Client: What surface does this 93-residue minibinder cover on its target, a bacterial HepT-like domain-containing protein?

The target sequence: MDKNTLIILKTDLNAQLKLIQSISQKLNERANGLNSDDIIRLESVAYQIHNLYNATEDLLKIVATYFENNITEMTKWHSALLQRMAQDIVGIRPGLLSQETFLLLNSLRGFRHFFRHAYGTPIEYEQLKINLDKARNLLPNLEKDIANFIETISNLD

The starting binder: EAFEDLMVEIVHAKAAGDKARFRAKSKQLTPDEQNLMGMLLDDKDPRLFMNLFKLWARRERGFSEARLDEFERRFAAQTDMEGRLAVLREALS

Backbone model:
Amino acid sequence: MDKNTLIILKTDLNAQLKLIQSISQKLNERANGLNSDDIIRLESVAYQIHNLYNATEDLLKIVATYFENNITEMTKWHSALLQRMAQDIVGIRPGLLSQETFLLLNSLRGFRHFFRHAYGTPIEYEQLKINLDKARNLLPNLEKDIANFIETISNLD
Amino acid sequence: EAFEDLMVEIVHAKAAGDKARFRAKSKQLTPDEQNLMGMLLDDKDPRLFMNLFKLWARRERGFSEARLDEFERRFAAQTDMEGRLAVLREALS
């Protein structure tokens, strides 16, 4: 990767990471003092978990755009995107996601899909609590992964 | 009701548009089972479901690595939901 492209990539990744951090902060604020009786807050917290997942997936798409040169096929690649980002692509790029981050994202994707199929069923507190814990663990793991990825691709040049 | 039987009921209720049955059966799932079910229902990336299932089965059902490898091979060979459900029921029985 040439020097100018690397600078632009770092800028795009850092901009998206700041958005993810902002969503994580909002999630934590809304989850503060959360209890089973506050149905509107439960739904608000669930909505922010989905926002966090979606913003993280958009970061993965940024990496795919810079390294995988198949922009017109990105919608077809959504189902395979998480798996690819956990693996080195020899001669192209290192893996972005550690195993820990991959498993957290995979589980939160399941939560997003289940929530979409729930037919307006109220969110259960215990269900939300488990997924909230996973969402809270996502950001520090993702930050570490992005820093390692940037370090790795900077040294390849 | 066992998770493998609930999965079949939920898939069939969704296919039939039976919202009341879908909700009633879904409420019997644990949170992790609900996340697994969400990945299964999406049906766009069975590999991601398979990875989440392996984590759950190792943790909650004590599956050995050999048992997980056998499940993976059989599940990956299926091309439709009914075949995947059959493999899941056998693996969990």

Consultant: It covers a mostly helical face, running from target F102 and L103, past R109 and G110, to F114, H117 and the loop carrying Y119 and T121. All structures here are computed models, and every binding outcome is a prediction drawn from them, not a measurement.

Client: The first trial is R23M. Binder R23, in helix 2, rests against target T121. What happens?

Consultant: It is predicted to be neutral, so the start remains the incumbent, the best design so far. Methionine still touches T121, suggesting that this contact needs no charge.

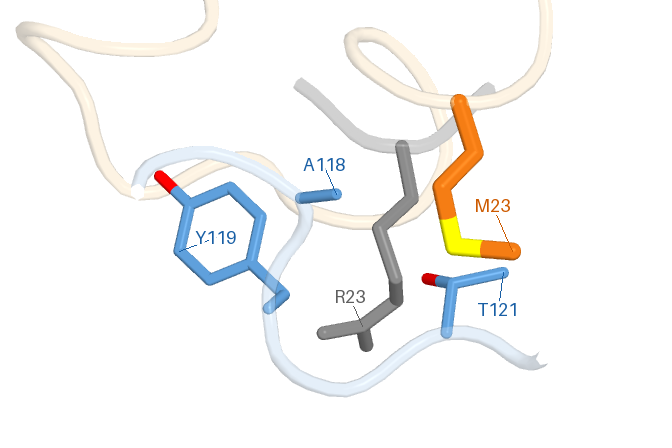
R23M beside target A118, Y119 and T121, with the old side chain gray, the new one orange and target residues blue. Dashes in these pictures mark polar contacts in a single prediction; some don't hold up in repeat predictions, and the text doesn't count them.

Client: What about R23T/S26I/Q34W/L48M? On the target, R23 touches T121, S26 meets F114, Q34 meets F114 and Q127, and L48 lies against F102 and R109.

Consultant: Predicted affinity is lower. No reliable bound arrangement emerges, and the four substitutions cannot be judged separately.

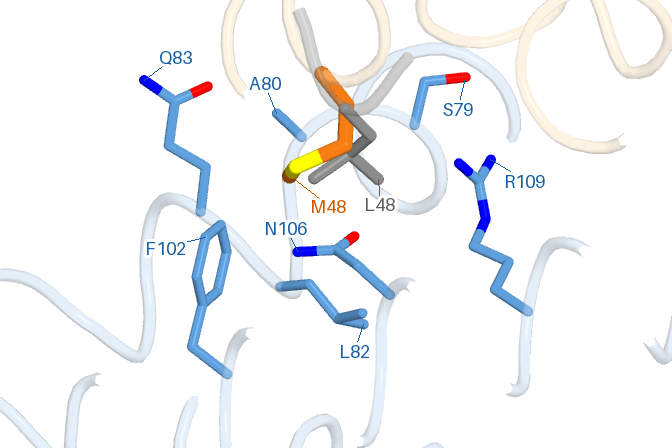
L48M with nearby target residues, including F102, N106 and R109.

Client: And G38H? This helix 3 glycine just grazes target G110, H113 and F114.

Consultant: It is predicted to weaken binding. The binder's placement is uncertain, but there may be little room for a ring where the helices approach each other.

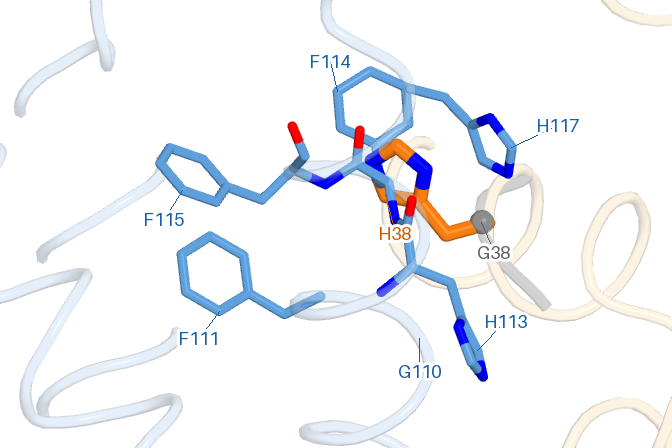
G38H overlaid on the incumbent's pose, near target G110, H113 and F114.

Client: Next door, binder M39 lies against target R109 and G110. How does M39L fare?

Consultant: Predicted affinity increases greatly, making this the incumbent. Leucine keeps both contacts, and binder D42 gains a hydrogen bond to target H113. A less flexible hydrophobic side chain may fit better over the glycine, though the contacts hardly explain so large a gain.

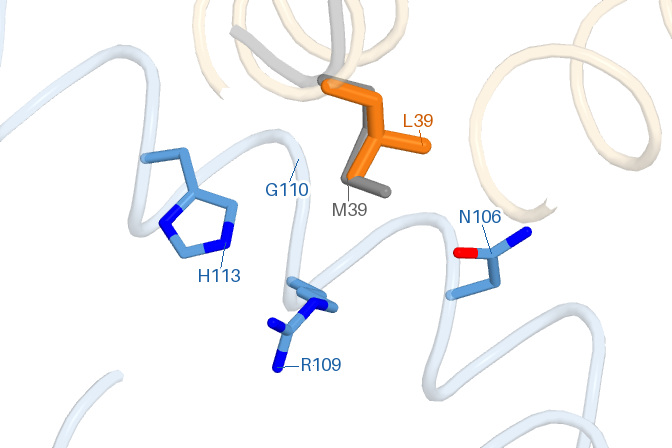
M39L beside target N106, R109, G110 and H113.

Client: Now N35M/G38M/D45Q/L48Q. Binder N35 hydrogen-bonds to target S107 and N131, G38 sits near target G110, D45 brushes target S79 and A80, and L48 contacts target L82, F102, N106 and R109.

Consultant: The set is predicted to be strongly deleterious, and yields no dependable pose. Losing the asparagine's hydrogen bonds, crowding position 38 and making position 48 polar could each contribute.

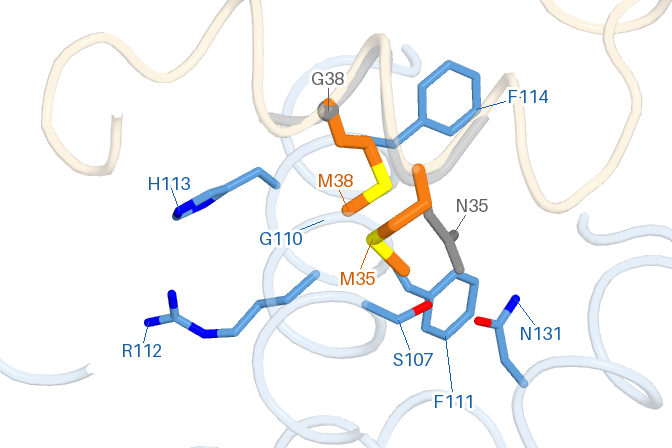
N35M/G38M overlaid on the incumbent's pose, near target S107, G110, F114 and N131.

Client: What of K19I/G38H/L39S/L41Y? Besides that glycine, it replaces K19 on target Y119, L39 on target R109 and G110, and L41 on target H117.

Consultant: Predicted affinity is much lower, and the complex cannot be modelled with confidence. G38H is unfavorable alone in the starting design, and serine probably gives up packing at 39, but their shares are unknown.

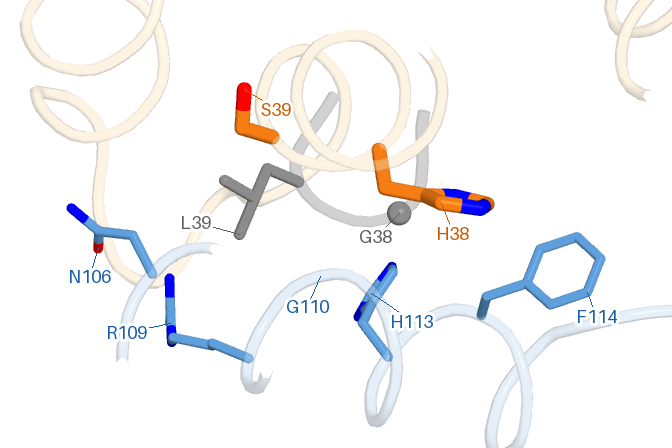
G38H/L39S near target R109, G110, H113 and F114.

Client: Take L48R alone. This helix 4 leucine sits among target L82, F102, N106 and R109, with its backbone hydrogen-bonded to N106.

Consultant: It is predicted to weaken binding greatly. Without a trustworthy pose, I can only infer that a long, positive side chain suits neither the hydrophobic patch nor the neighboring target R109.

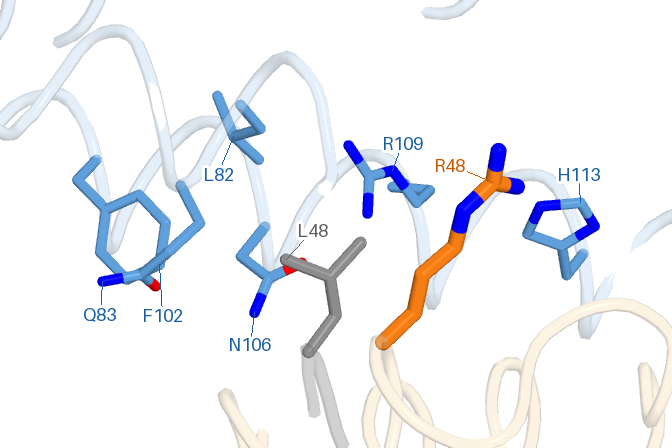
L48R amid target L82, F102, N106 and R109.

Client: And L48S, a small polar residue in the same place?

Consultant: Predicted affinity decreases. Serine keeps the backbone bond to target N106 and adds a hydrogen bond to target R109, which apparently cannot make up for leucine's packing.

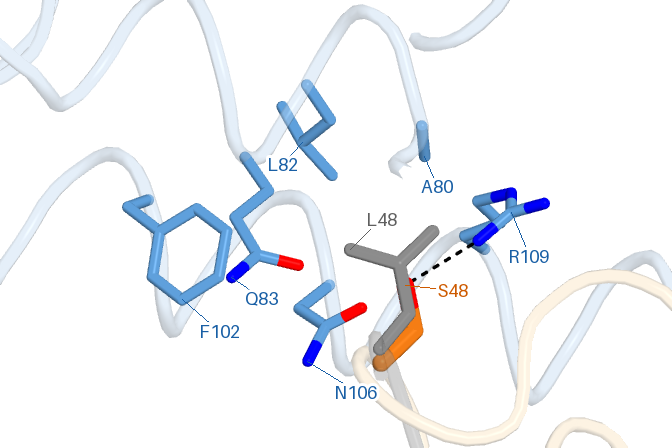
L48S with target L82, F102, N106 and R109.

Client: Binder D45, in the loop before helix 4, lightly touches target S79 and A80. What does D45P do?

Consultant: It is predicted to be deleterious. Proline makes no lasting contact with the target. Since little contact is lost, the cost may come from constraining the loop.

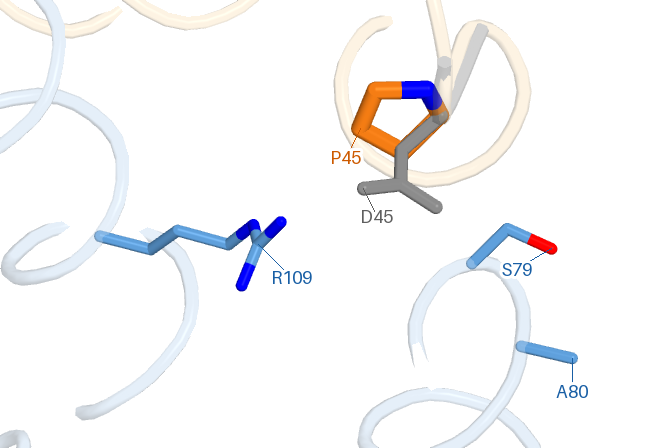
D45P near target S79, A80 and R109.

Client: How about L48G, removing the side chain that meets target L82, F102, N106 and R109?

Consultant: Predicted affinity is lower than the incumbent's. Only the backbone bond to target N106 remains. Together with serine and arginine, this suggests that the site favors hydrophobic bulk.

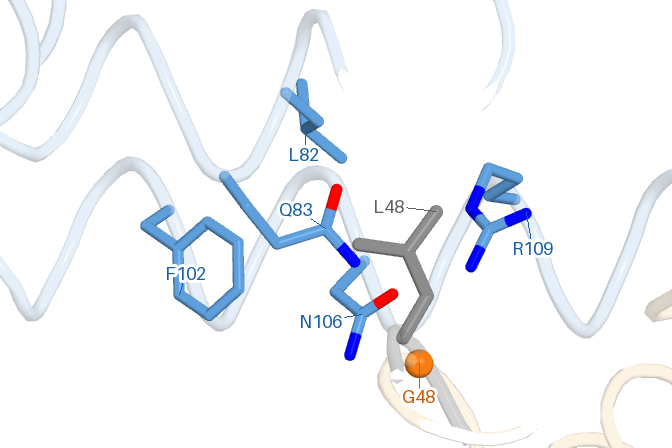
L48G facing target L82, F102, N106 and R109.

Client: And L39T, at the leucine covering target R109 and G110?

Consultant: Predicted affinity decreases sharply, and the binder has no well-defined placement. Threonine is shorter, more polar and less suited to a helix than leucine or methionine, and any of these could matter.

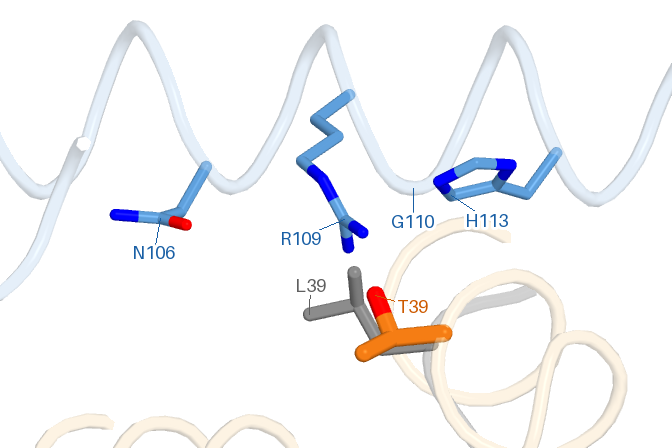
L39T beside target N106, R109, G110 and H113.

Client: In helix 4, binder N51 hydrogen-bonds to target Q83 and touches target F102. What follows from N51A?

Consultant: It is predicted to strengthen binding, and joins M39L in the incumbent. Alanine loses the hydrogen bond but stays against F102. Elsewhere, binder K14 gains a bond to the backbone of target H117, and binder F22 reaches target F114. A small, helix-favoring nonpolar residue may suit this aromatic neighbor better than an amide does.

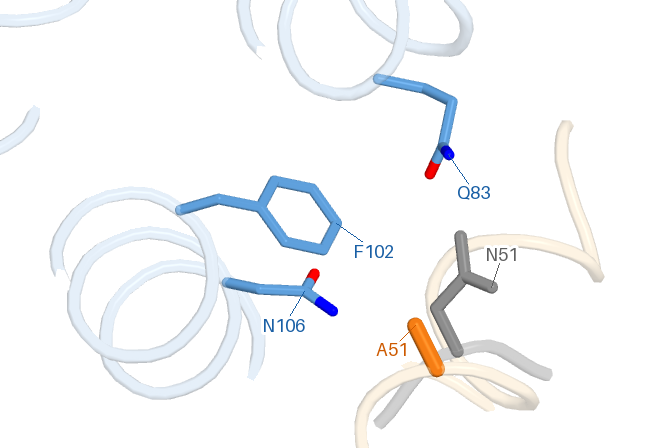
N51A with target Q83, F102 and N106.

Client: Binder R47, also in helix 4, only skims target A80. What about R47E?

Consultant: Predicted affinity is far lower. Glutamate holds no steady contact, while binder F22 and Q34 lose their packing on target A118 and Q127, respectively. Reversing the charge may shift how the binder sits, but the local contacts don't explain the result.

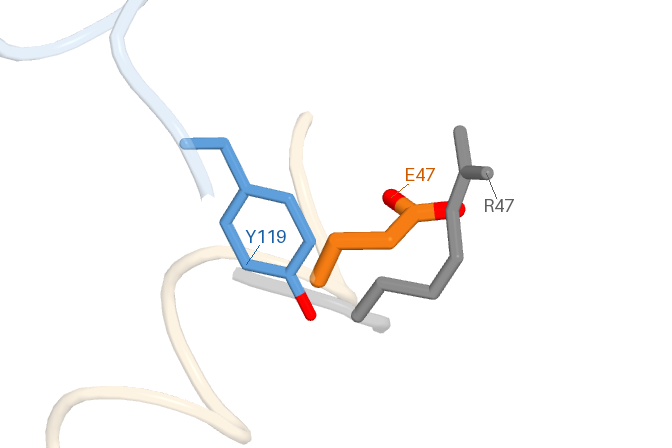
R47E, with the old binder overlaid on the new pose and target Y119 drawn.

Client: In helix 1, binder K14 hydrogen-bonds to target H117 and leans on both it and target Y119. How does K14H compare?

Consultant: Predicted affinity is about the same, so the incumbent keeps lysine. Histidine touches H117 without the hydrogen bonds, and binder F22 loses contact with Y119. Those interactions may add little here.

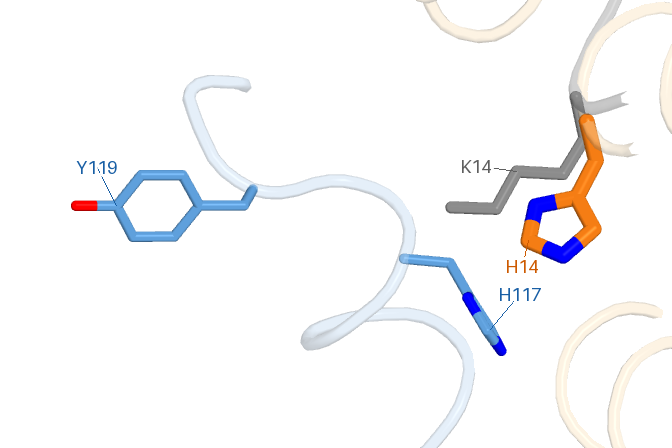
K14H next to target H117 and Y119.

Client: Consider S26Q/Q34R/R47Q/L55F. Binder S26 and Q34 touch target F114, Q34 also bonds to target Q127, R47 grazes target A80, and L55 rests on target L103.

Consultant: Together they are predicted to weaken binding severely, leaving no credible pose. Larger residues at 26 and 55 might crowd the interface, but no substitution is isolated.

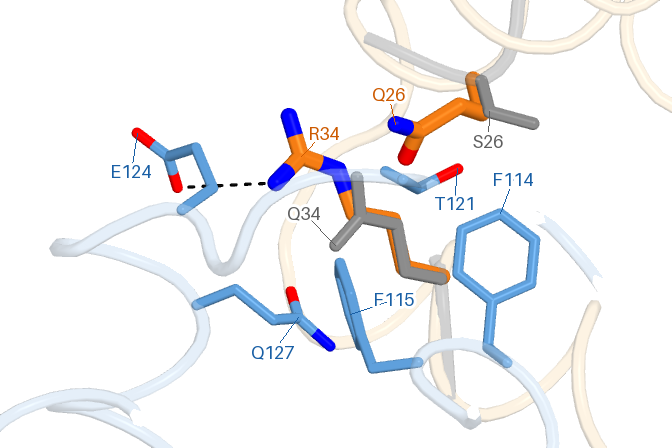
S26Q/Q34R near target F114, E124 and Q127.

Client: Back at the arginine resting on target T121, what does R23Q give?

Consultant: It is predicted to be beneficial, and is carried forward. Glutamine hydrogen-bonds to T121 and to the backbone of target A118, while binder D45 and L48 gain packing on target A80. Since methionine is neutral here, hydrogen bonding to the loop plausibly offers more than simple contact.

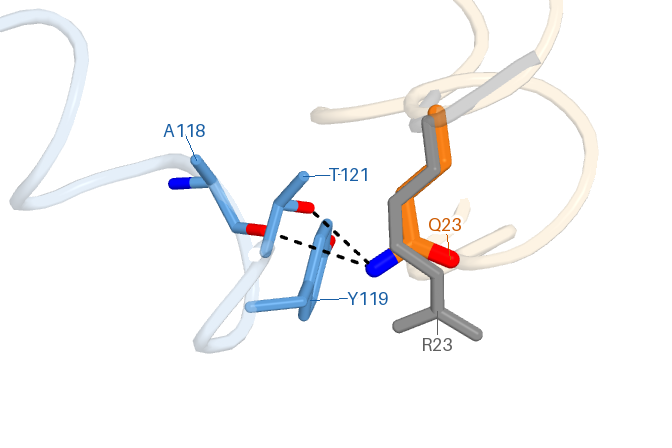
R23Q beside target A118, Y119 and T121.

Client: And K19P/Q34R/L52G/L55D? Binder K19 touches target Y119, Q34 meets target F114 and Q127, L52 lies on target S107, and L55 on target L103.

Consultant: Predicted affinity is higher, and all four enter the incumbent. R34 still touches F114 and bonds to Q127, and adds a salt bridge to target E124. P19 and D55 keep their predecessors' partners, G52 just brushes target N106, and binder L39 gains packing on N106. The salt bridge is a plausible contributor, but Q34R also appears in an unfavorable set, so it cannot take the credit alone.

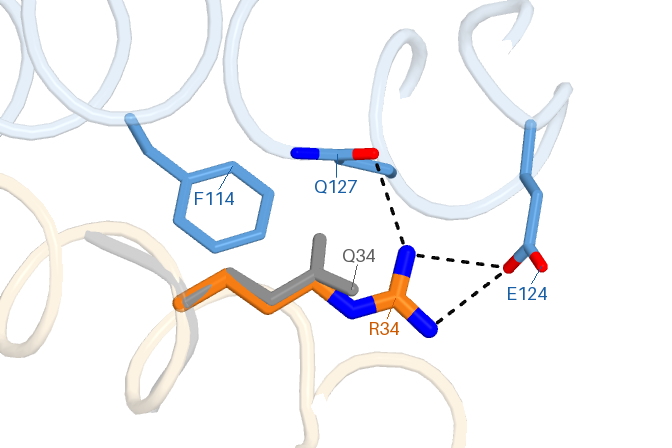
Q34R with target F114, E124 and Q127.

Client: Which design comes out best overall?

Consultant: The one carrying K19P/R23Q/Q34R/M39L/N51A/L52G/L55D, whose predicted affinity is far higher than the start's and whose interface is modelled with confidence.

Its sequence: EAFEDLMVEIVHAKAAGDPARFQAKSKQLTPDERNLMGLLLDDKDPRLFMAGFKDWARRERGFSEARLDEFERRFAAQTDMEGRLAVLREALS

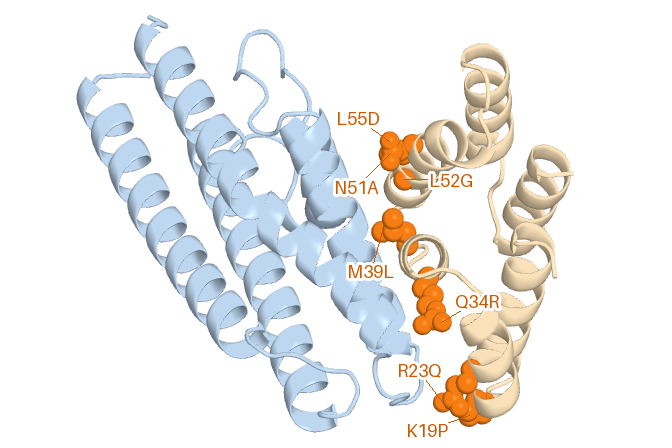
The whole final complex, with the target pale blue, the binder pale orange and side chains that differ from the start as orange spheres.

Client: So what does this target want from a binder?

Consultant: The predictions favor leucine at binder 39, over target R109 and G110, and leucine at 48, against target L82 and F102. They also favor alanine at 51 beside F102, and glutamine at 23 to hydrogen-bond with the target loop at A118 and T121.

The best model also has binder F22 against target F114, H117 and Y119, and binder N35 bonded to target S107 and N131. Salt bridges join binder D32, R34 and D42 to target K134, E124 and R109, respectively. None of these binder positions is tested alone.

The predictions argue against histidine in place of glycine at 38, threonine at 39, proline at 45, glutamate at 47, and a tiny or positively charged residue at 48.